Mutating an antibody Fv against a Pseudomonadota peptidase

Target: MIATIRHKGLRHLYERGETHGVSGDQIKRLRRILILLDNAASLDDLDAMPGMRLHPKTGDLKGMWSLSVTGNWRVVFRFDDGDVNDVDLLDYH

Starting Fv: VH: EVQLVESGGGVVQPGGSLRLSCAASGFEFDDHSMSWIRQAPGKGLEWVSGIIAFTGRKYYRDSVKGRFTISRDNSRKTLYLQMNSLRAEDTAVYYCARGMIYFLGEDDGDYWGQGTTVTVSS VL: DIVMTQTPLSLPVTPGEPASISCRSNQDLLRRNGNIYLEWYLQKPGQSPRLLIYKASNRASGVPDRFSGSGAGTDFTLRISRVEAEDVGVYYCMQTVQYPYTFGQGTKVDIK

Structure prediction before any mutation:
């Protein structure tokens, strides 16, 4: 279950359904990622949808995971015992 | 227009089996967790089972574990409940219900079918 | 399992007057995300149940503003500020914090 979201636009989408803080072409994908993160009980659950590409992060984001959004965009988060924290939306080159 | 239509109810003897179906239309079925909820004659609502969107995890109330199996077919937009080893206390109207997702906006409310009746009598 | 207890079980009302229904749980319904996983449903005579309130205090789409939910911890209240004839039916609270999900016994609201 999602507990905390760092990205302001993504937090407003999750809490209020407001879309103005995220790209219009990402809305459907981001909603599905939010549903998945909210429903997941284990890391295996997070790899349930085709094309999500669950990856562990390294370096400055060590201890986090990522899911693919579109292109270079990723949703990153911490996953501990069914809790999802520090959810963020990042652009990678 | 969101629609949920249950079918497969009927009269069976104790120990018998039935398979309930719920045909869904008018929404993105794949995105929603789905539940079966029942109501015995003159009684309150009782949650029976649920199946979680994307993960496919299944949950049951204790009294039906091992006897009932929930499943879904996303390509056919259909929810199922296989009921085996039926008992008199399973007699109820069975409702199919779509889980609410509050961040999809006002058009994505909570929806229930009309129900299908299961009667288990000796 | 979380036990949900509603009071009263029967509530005769006069149209235009306020009404309240209490729901108590034997466990806290608050999750770490700050949300309270309590829902209120109305089943009108001869109809399927419909969601009124989610997360203890949020009205579902199309629910009139005369309905309000409040409460925290284990004690919750549904209020109808001015009862109308169409509000007749059975009201249920339900917890969605843990499986199995559980309902209260129901409160039958009838016109006096």

The site centred on a target helix bearing R31, R32, L34, I35, L36 and N39. On one side lay A41, S42, D45 and M49; on the other, Y14, the N-terminus and D83. In the starting Fv, CDR-H1 paired acidic residues with target R32, CDR-H2 and CDR-H3 packed against the helix, and CDR-L1 met the N-terminus and D83.

All structures and binding effects were computational predictions, with no experimental measurement behind them. Numbering runs sequentially along each chain. Antibody residues carry VH or VL, and unprefixed residues belong to the target. The starting Fv served as the current lead until a mutant surpassed it.

1. Incorporating VH F103->L was predicted to reduce affinity. In CDR-H3, the phenylalanine had packed against Y14, R31, L34 and I35. Leucine lost R31, and the hydrogen bond from VL N33 to the I2 backbone also disappeared. The smaller side chain probably covered this broad, largely hydrophobic patch less completely.

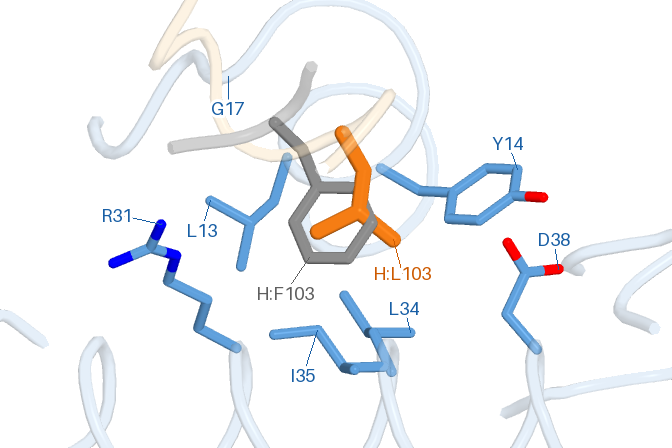
VH F103->L near target Y14, R31, L34 and I35, with the old side chain gray, the new one orange and target residues blue. Only one of the repeated predictions is pictured each time, with dashes for its possible hydrogen bonds; a bond that most other predictions lack is treated as absent in the text.

2. Once VH I52->T/R57->I/F103->H was introduced, the modelled interaction weakened greatly. In a shifted pose, VH T52 lost the packing on N39, and VH I57 touched D45 without arginine's salt bridge or its hydrogen bond to S42. VH H103 hydrogen-bonded to Y14 but left R31, L34 and I35. New contacts from VH D31 and VH L104 apparently could not compensate.

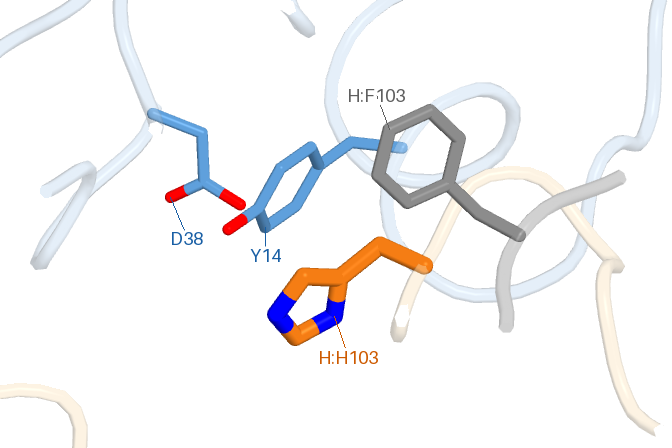
VH F103->H near target Y14 and D38, with the old binder laid onto the new pose.

3. With VH F54->G/L104->W and VL N33->L, the Fv was expected to grip the target far less well. VH F54, in CDR-H2, had covered R32, I35, L36 and M49, whereas glycine only grazed A48 and M49. VH W104 added I35, and VL L33 traded the I2 hydrogen bond for packing on Y14. Losing the phenyl ring was a plausible cause, though not an isolated one.

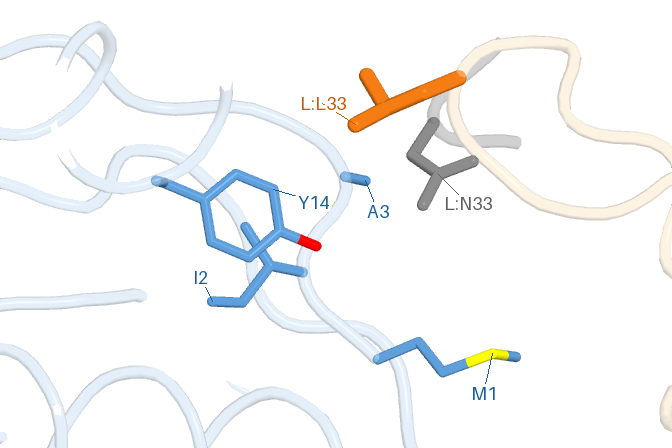
VL N33->L beside target M1, I2, A3 and Y14.

4. The model suggested that VH A53->W with VL N33->Y/Y37->L left affinity far lower than before. No reliable binding arrangement emerged, so new contacts could not be read. VH A53 had sat at the edge of I35 and N39, while the two VL residues had held the N-terminus. The added rings may have crowded these sites.

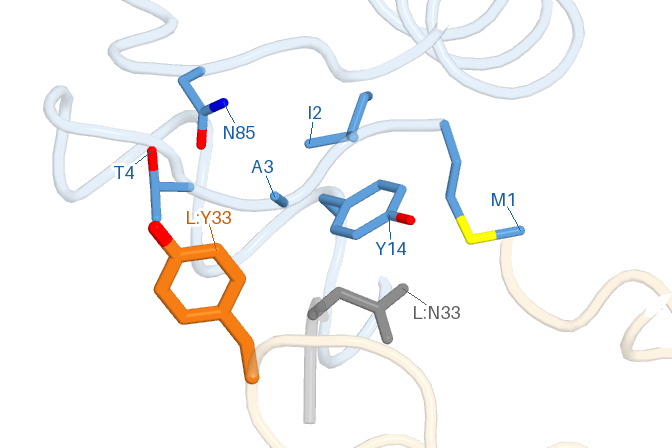
VL N33->Y near target M1, I2, A3 and Y14, with the mutant laid onto the earlier design's pose.

5. The mutant combining VH D31->G with VL R32->M/N33->Q seemed, by computation, to bind far less strongly than the current lead. Its placement was also uncertain. It lacked the charges for two salt bridges, VH D31 to target R32 and VL R32 to D83, which may have helped orient the Fv.

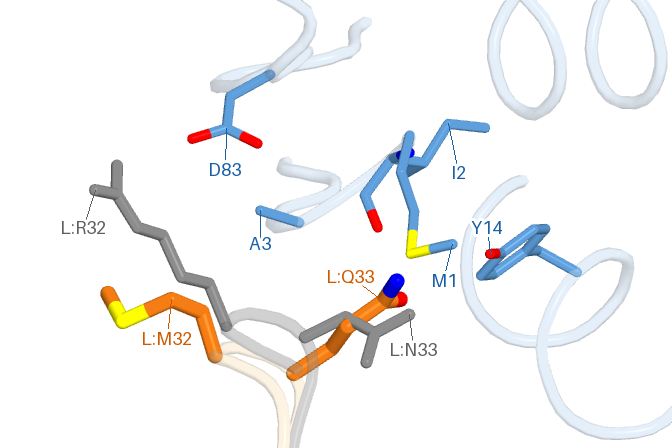
VL R32->M/N33->Q near target M1, I2, A3 and D83, with the mutant laid onto the earlier design's pose.

6. Incorporating VH R57->L lowered the predicted affinity. This CDR-H2 arginine had packed on A41 and D45, hydrogen-bonded to S42 and formed a salt bridge with D45. Leucine retained only the packing on D45. With no other mutation present, the result suggested that this polar, acidic corner suited a long, positively charged hydrogen-bond donor.

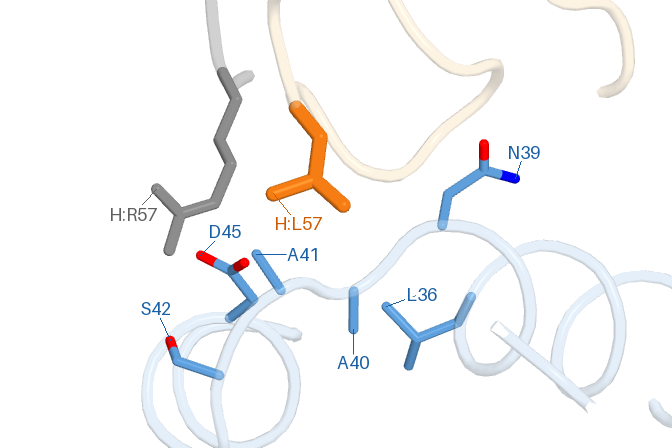
VH R57->L beside target A41, S42 and D45.

7. Once VH A53->M/F103->L and VL Y37->F were introduced, the computed interaction weakened sharply, and the Fv could not be placed with confidence. VH F103->L had already been unfavorable alone. The other mutations added bulk beside I35 and N39 and removed a hydroxyl near M1, but their effects could not be separated.

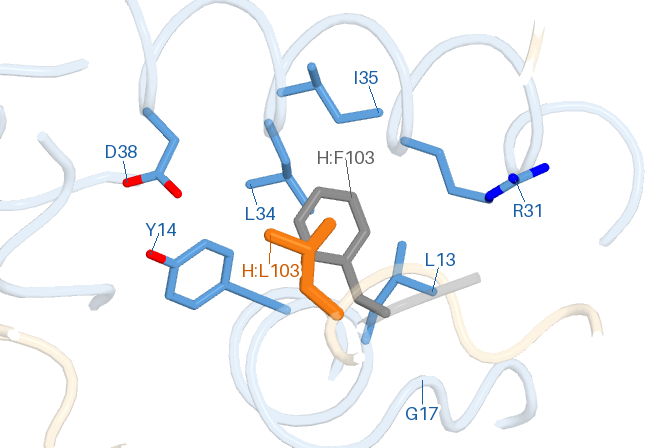
VH F103->L near target Y14, R31, L34 and I35.

8. With VH F54->H, the modelled grip on the target was worse. Histidine kept R32 and M49 but lost I35 and L36, although VH D31 gained a contact with I35. A smaller, more polar ring was evidently a poorer partner for these aliphatic side chains, consistent with the earlier glycine mutant.

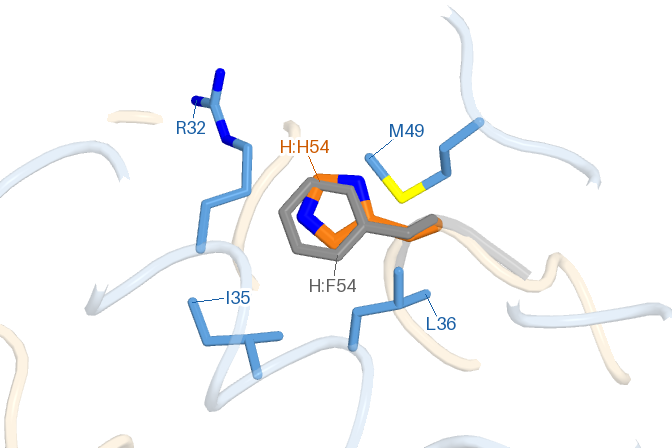
VH F54->H against target R32, I35, L36 and M49.

9. The model suggested that VH T55->W/F103->Y with VL R31->D left affinity much lower, and it gave no dependable pose. The mutations placed a large ring where threonine had met N39 and D45, added a hydroxyl at the hydrophobic patch, and reversed a charge beside M1. Any of these could have contributed.

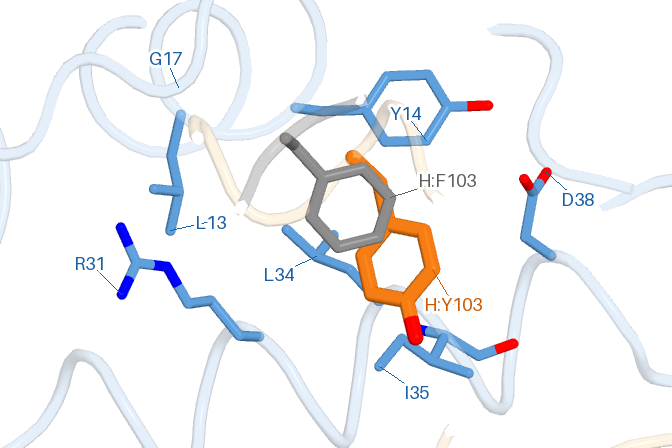
VH F103->Y near target Y14, R31, L34 and I35, with the mutant laid onto the earlier design's pose.

10. The VH S33->Y/F103->L/L104->T mutant appeared in the prediction to bind much less strongly than the current lead. VH S33 had only brushed N39, and tyrosine found no lasting partner. VH L103 held I35 alone, and VH T104 lost R31. VH R57 also lost its S42 hydrogen bond and D45 packing, suggesting that the disturbance spread beyond CDR-H3.

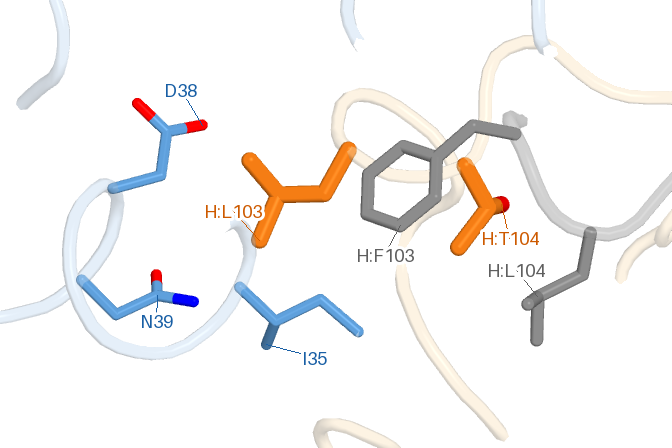
VH F103->L/L104->T near target I35, D38 and N39, with the old binder laid onto the new pose.

11. Incorporating VH A53->L/T55->K/R57->N was expected to reduce affinity. The pose shifted: VH L53 packed on I35, L36 and N39, VH K55 made a backbone hydrogen bond with A48, and VH N57 and VH Y59 hydrogen-bonded to D45. However, the D45 salt bridge was gone and VH F54 left I35, losses that probably outweighed the gains.

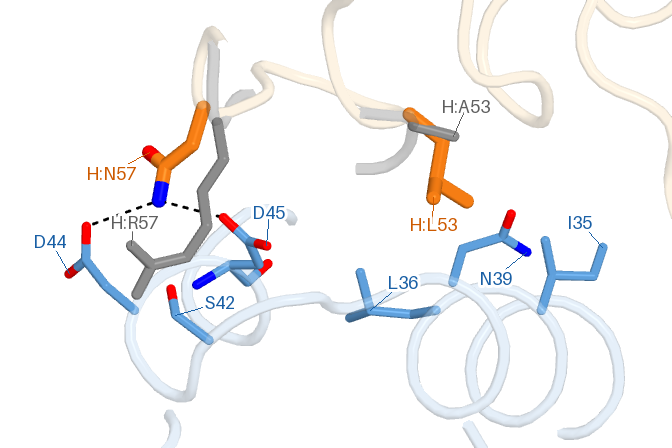
VH A53->L/R57->N near target I35, L36, N39 and D45, with the old binder laid onto the new pose.

12. Once VH R57->P/F103->V and VL N33->T were introduced, the predicted interaction weakened greatly, with no trustworthy pose. Proline could not supply arginine's bonds to S42 and D45, valine offered much less surface than phenylalanine, and threonine altered a contact with the N-terminus. Two important side chains had probably been lost at once.

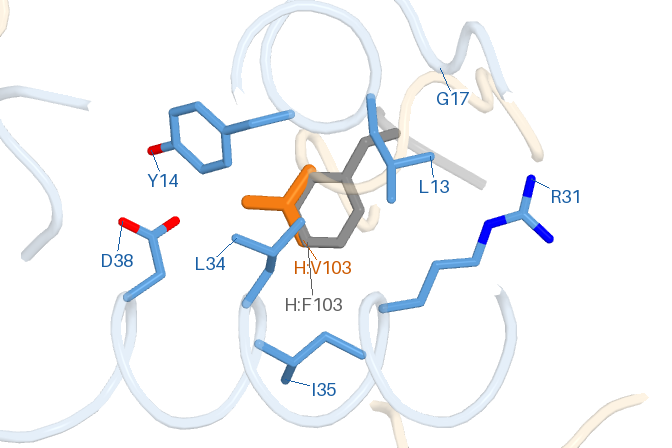
VH F103->V near target Y14, R31, L34 and I35, with the mutant laid onto the earlier design's pose.

13. With VH A53->S, the computed grip was about the same. Alanine had scarcely reached I35 and N39. Serine hydrogen-bonded to N39, while the bond from VL N33 to I2 was lost. The position apparently tolerated a small polar residue without net benefit, and the mutation was not kept.

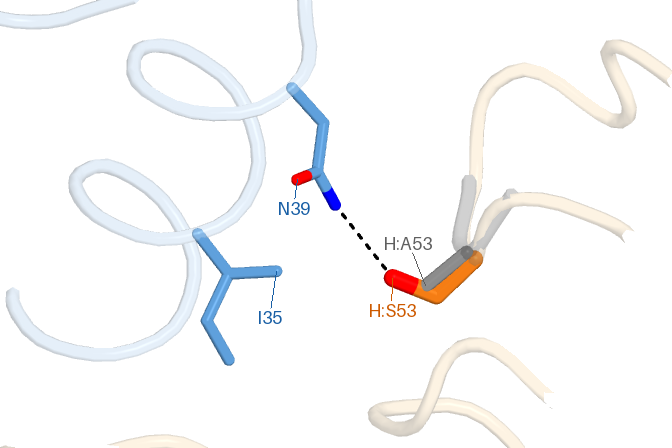
VH A53->S beside target I35 and N39.

14. The model suggested that VH E28->D/R57->I/F103->A left affinity lower than before. In a shifted pose, VH D28 paired with K28 instead of R32, and VH D31 also bridged to K28. VH I57 touched only N39, VH A103 made no stable contact, and VH F54 lost L36. The new ion pairs seemingly did not replace the arginine and phenylalanine contacts.

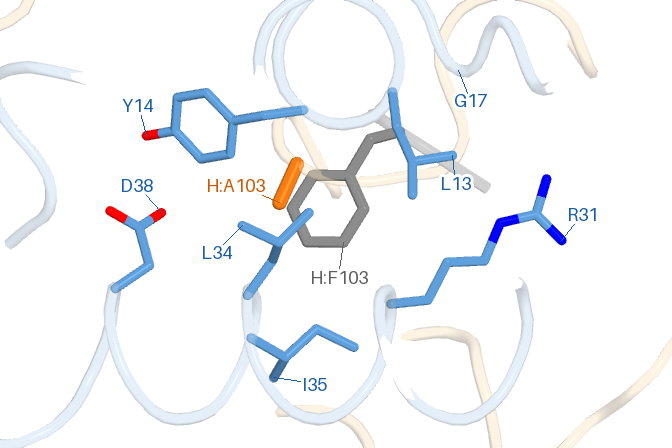
VH F103->A near target Y14, R31, L34 and I35.

15. The VH D31->E mutant seemed, in the model, to bind more strongly than the current lead, and replaced it. Glutamate, one methylene longer, kept this CDR-H1 position's salt bridge and packing with R32 and also reached I35. VH D30 gained a salt bridge to R32, and the VH A53 backbone hydrogen-bonded to N39. Extra reach with the same charge probably explained the gain, which came despite loss of the bond from VL N33 to I2.

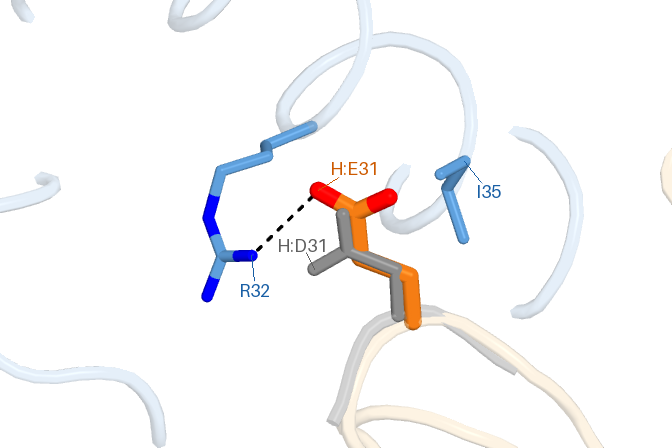
VH D31->E beside target R32 and I35.

16. Incorporating VH Y102->P/L104->G and VL R31->K into the VH E31 lead was predicted to boost affinity, and all three were kept. VH P102 packed on Y14, where tyrosine had made no steady contact. VH G104 exchanged leucine's packing on R31 for a backbone hydrogen bond with E15, while VL K31 still touched M1. VH F103 gained L13 and a backbone bond with Y14. VH E31 added a salt bridge to R31 but lost its packing on R32, and VH I101 left I35. Proline's rigidity and glycine's freedom may have reshaped CDR-H3 for backbone pairing, although no mutation was tested alone.

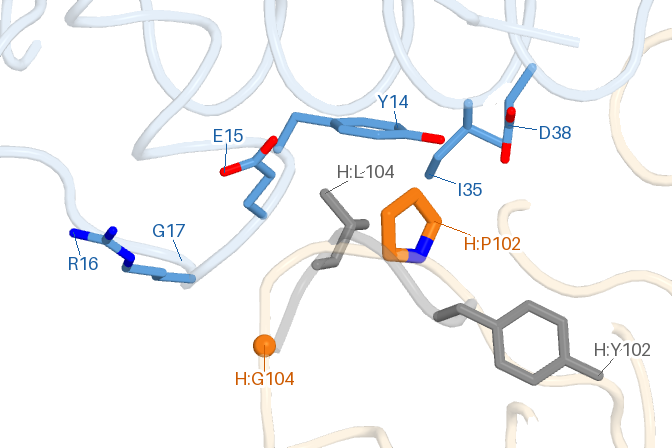
VH Y102->P/L104->G near target Y14, E15, R16 and G17, with the old binder laid onto the new pose.

The best design overall carried VH D31->E/Y102->P/L104->G and VL R31->K. Its interface was modelled with confidence, and its predicted binding was far better than that of the starting Fv.

Final Fv: VH: EVQLVESGGGVVQPGGSLRLSCAASGFEFDEHSMSWIRQAPGKGLEWVSGIIAFTGRKYYRDSVKGRFTISRDNSRKTLYLQMNSLRAEDTAVYYCARGMIPFGGEDDGDYWGQGTTVTVSS VL: DIVMTQTPLSLPVTPGEPASISCRSNQDLLKRNGNIYLEWYLQKPGQSPRLLIYKASNRASGVPDRFSGSGAGTDFTLRISRVEAEDVGVYYCMQTVQYPYTFGQGTKVDIK

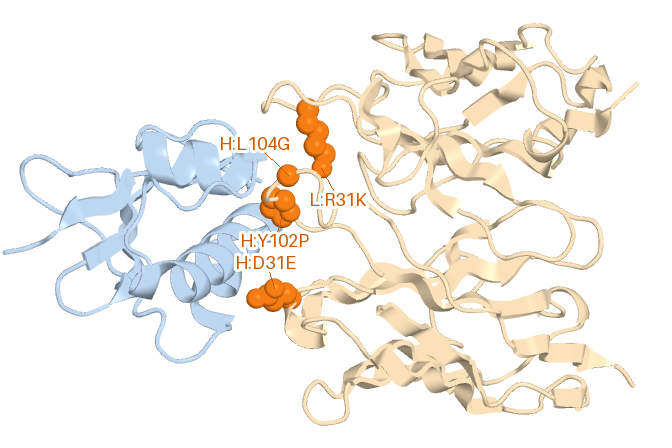
The whole final complex, with the target pale blue, the Fv pale orange and side chains differing from the start as orange spheres.

Taken together, the predictions favored two phenylalanines against the central helix: VH F54 on R32, I35, L36 and M49, and VH F103 on L13, Y14, R31, L34 and I35. They favored complementary charges around these, with VH R57 meeting S42 and D45, and acidic VH D30 and VH E31 facing target R32, the glutamate also reaching R31. In CDR-H3, VH P102 and VH G104 accompanied backbone pairing with Y14, E15 and G17. Alanine or serine sufficed at VH 53. CDR-L1 retained its packing on M1 and the salt bridge from VL R32 to D83, while its hydrogen bond to I2 appeared dispensable.

The predictions disfavored smaller or more polar replacements for either phenylalanine, and uncharged replacements for VH R57. Larger residues at VH 33, 53 and 55, and removal of the CDR-L1 positive charges, also accompanied poorer predicted binding, but only in combinations, so those cautions were less certain.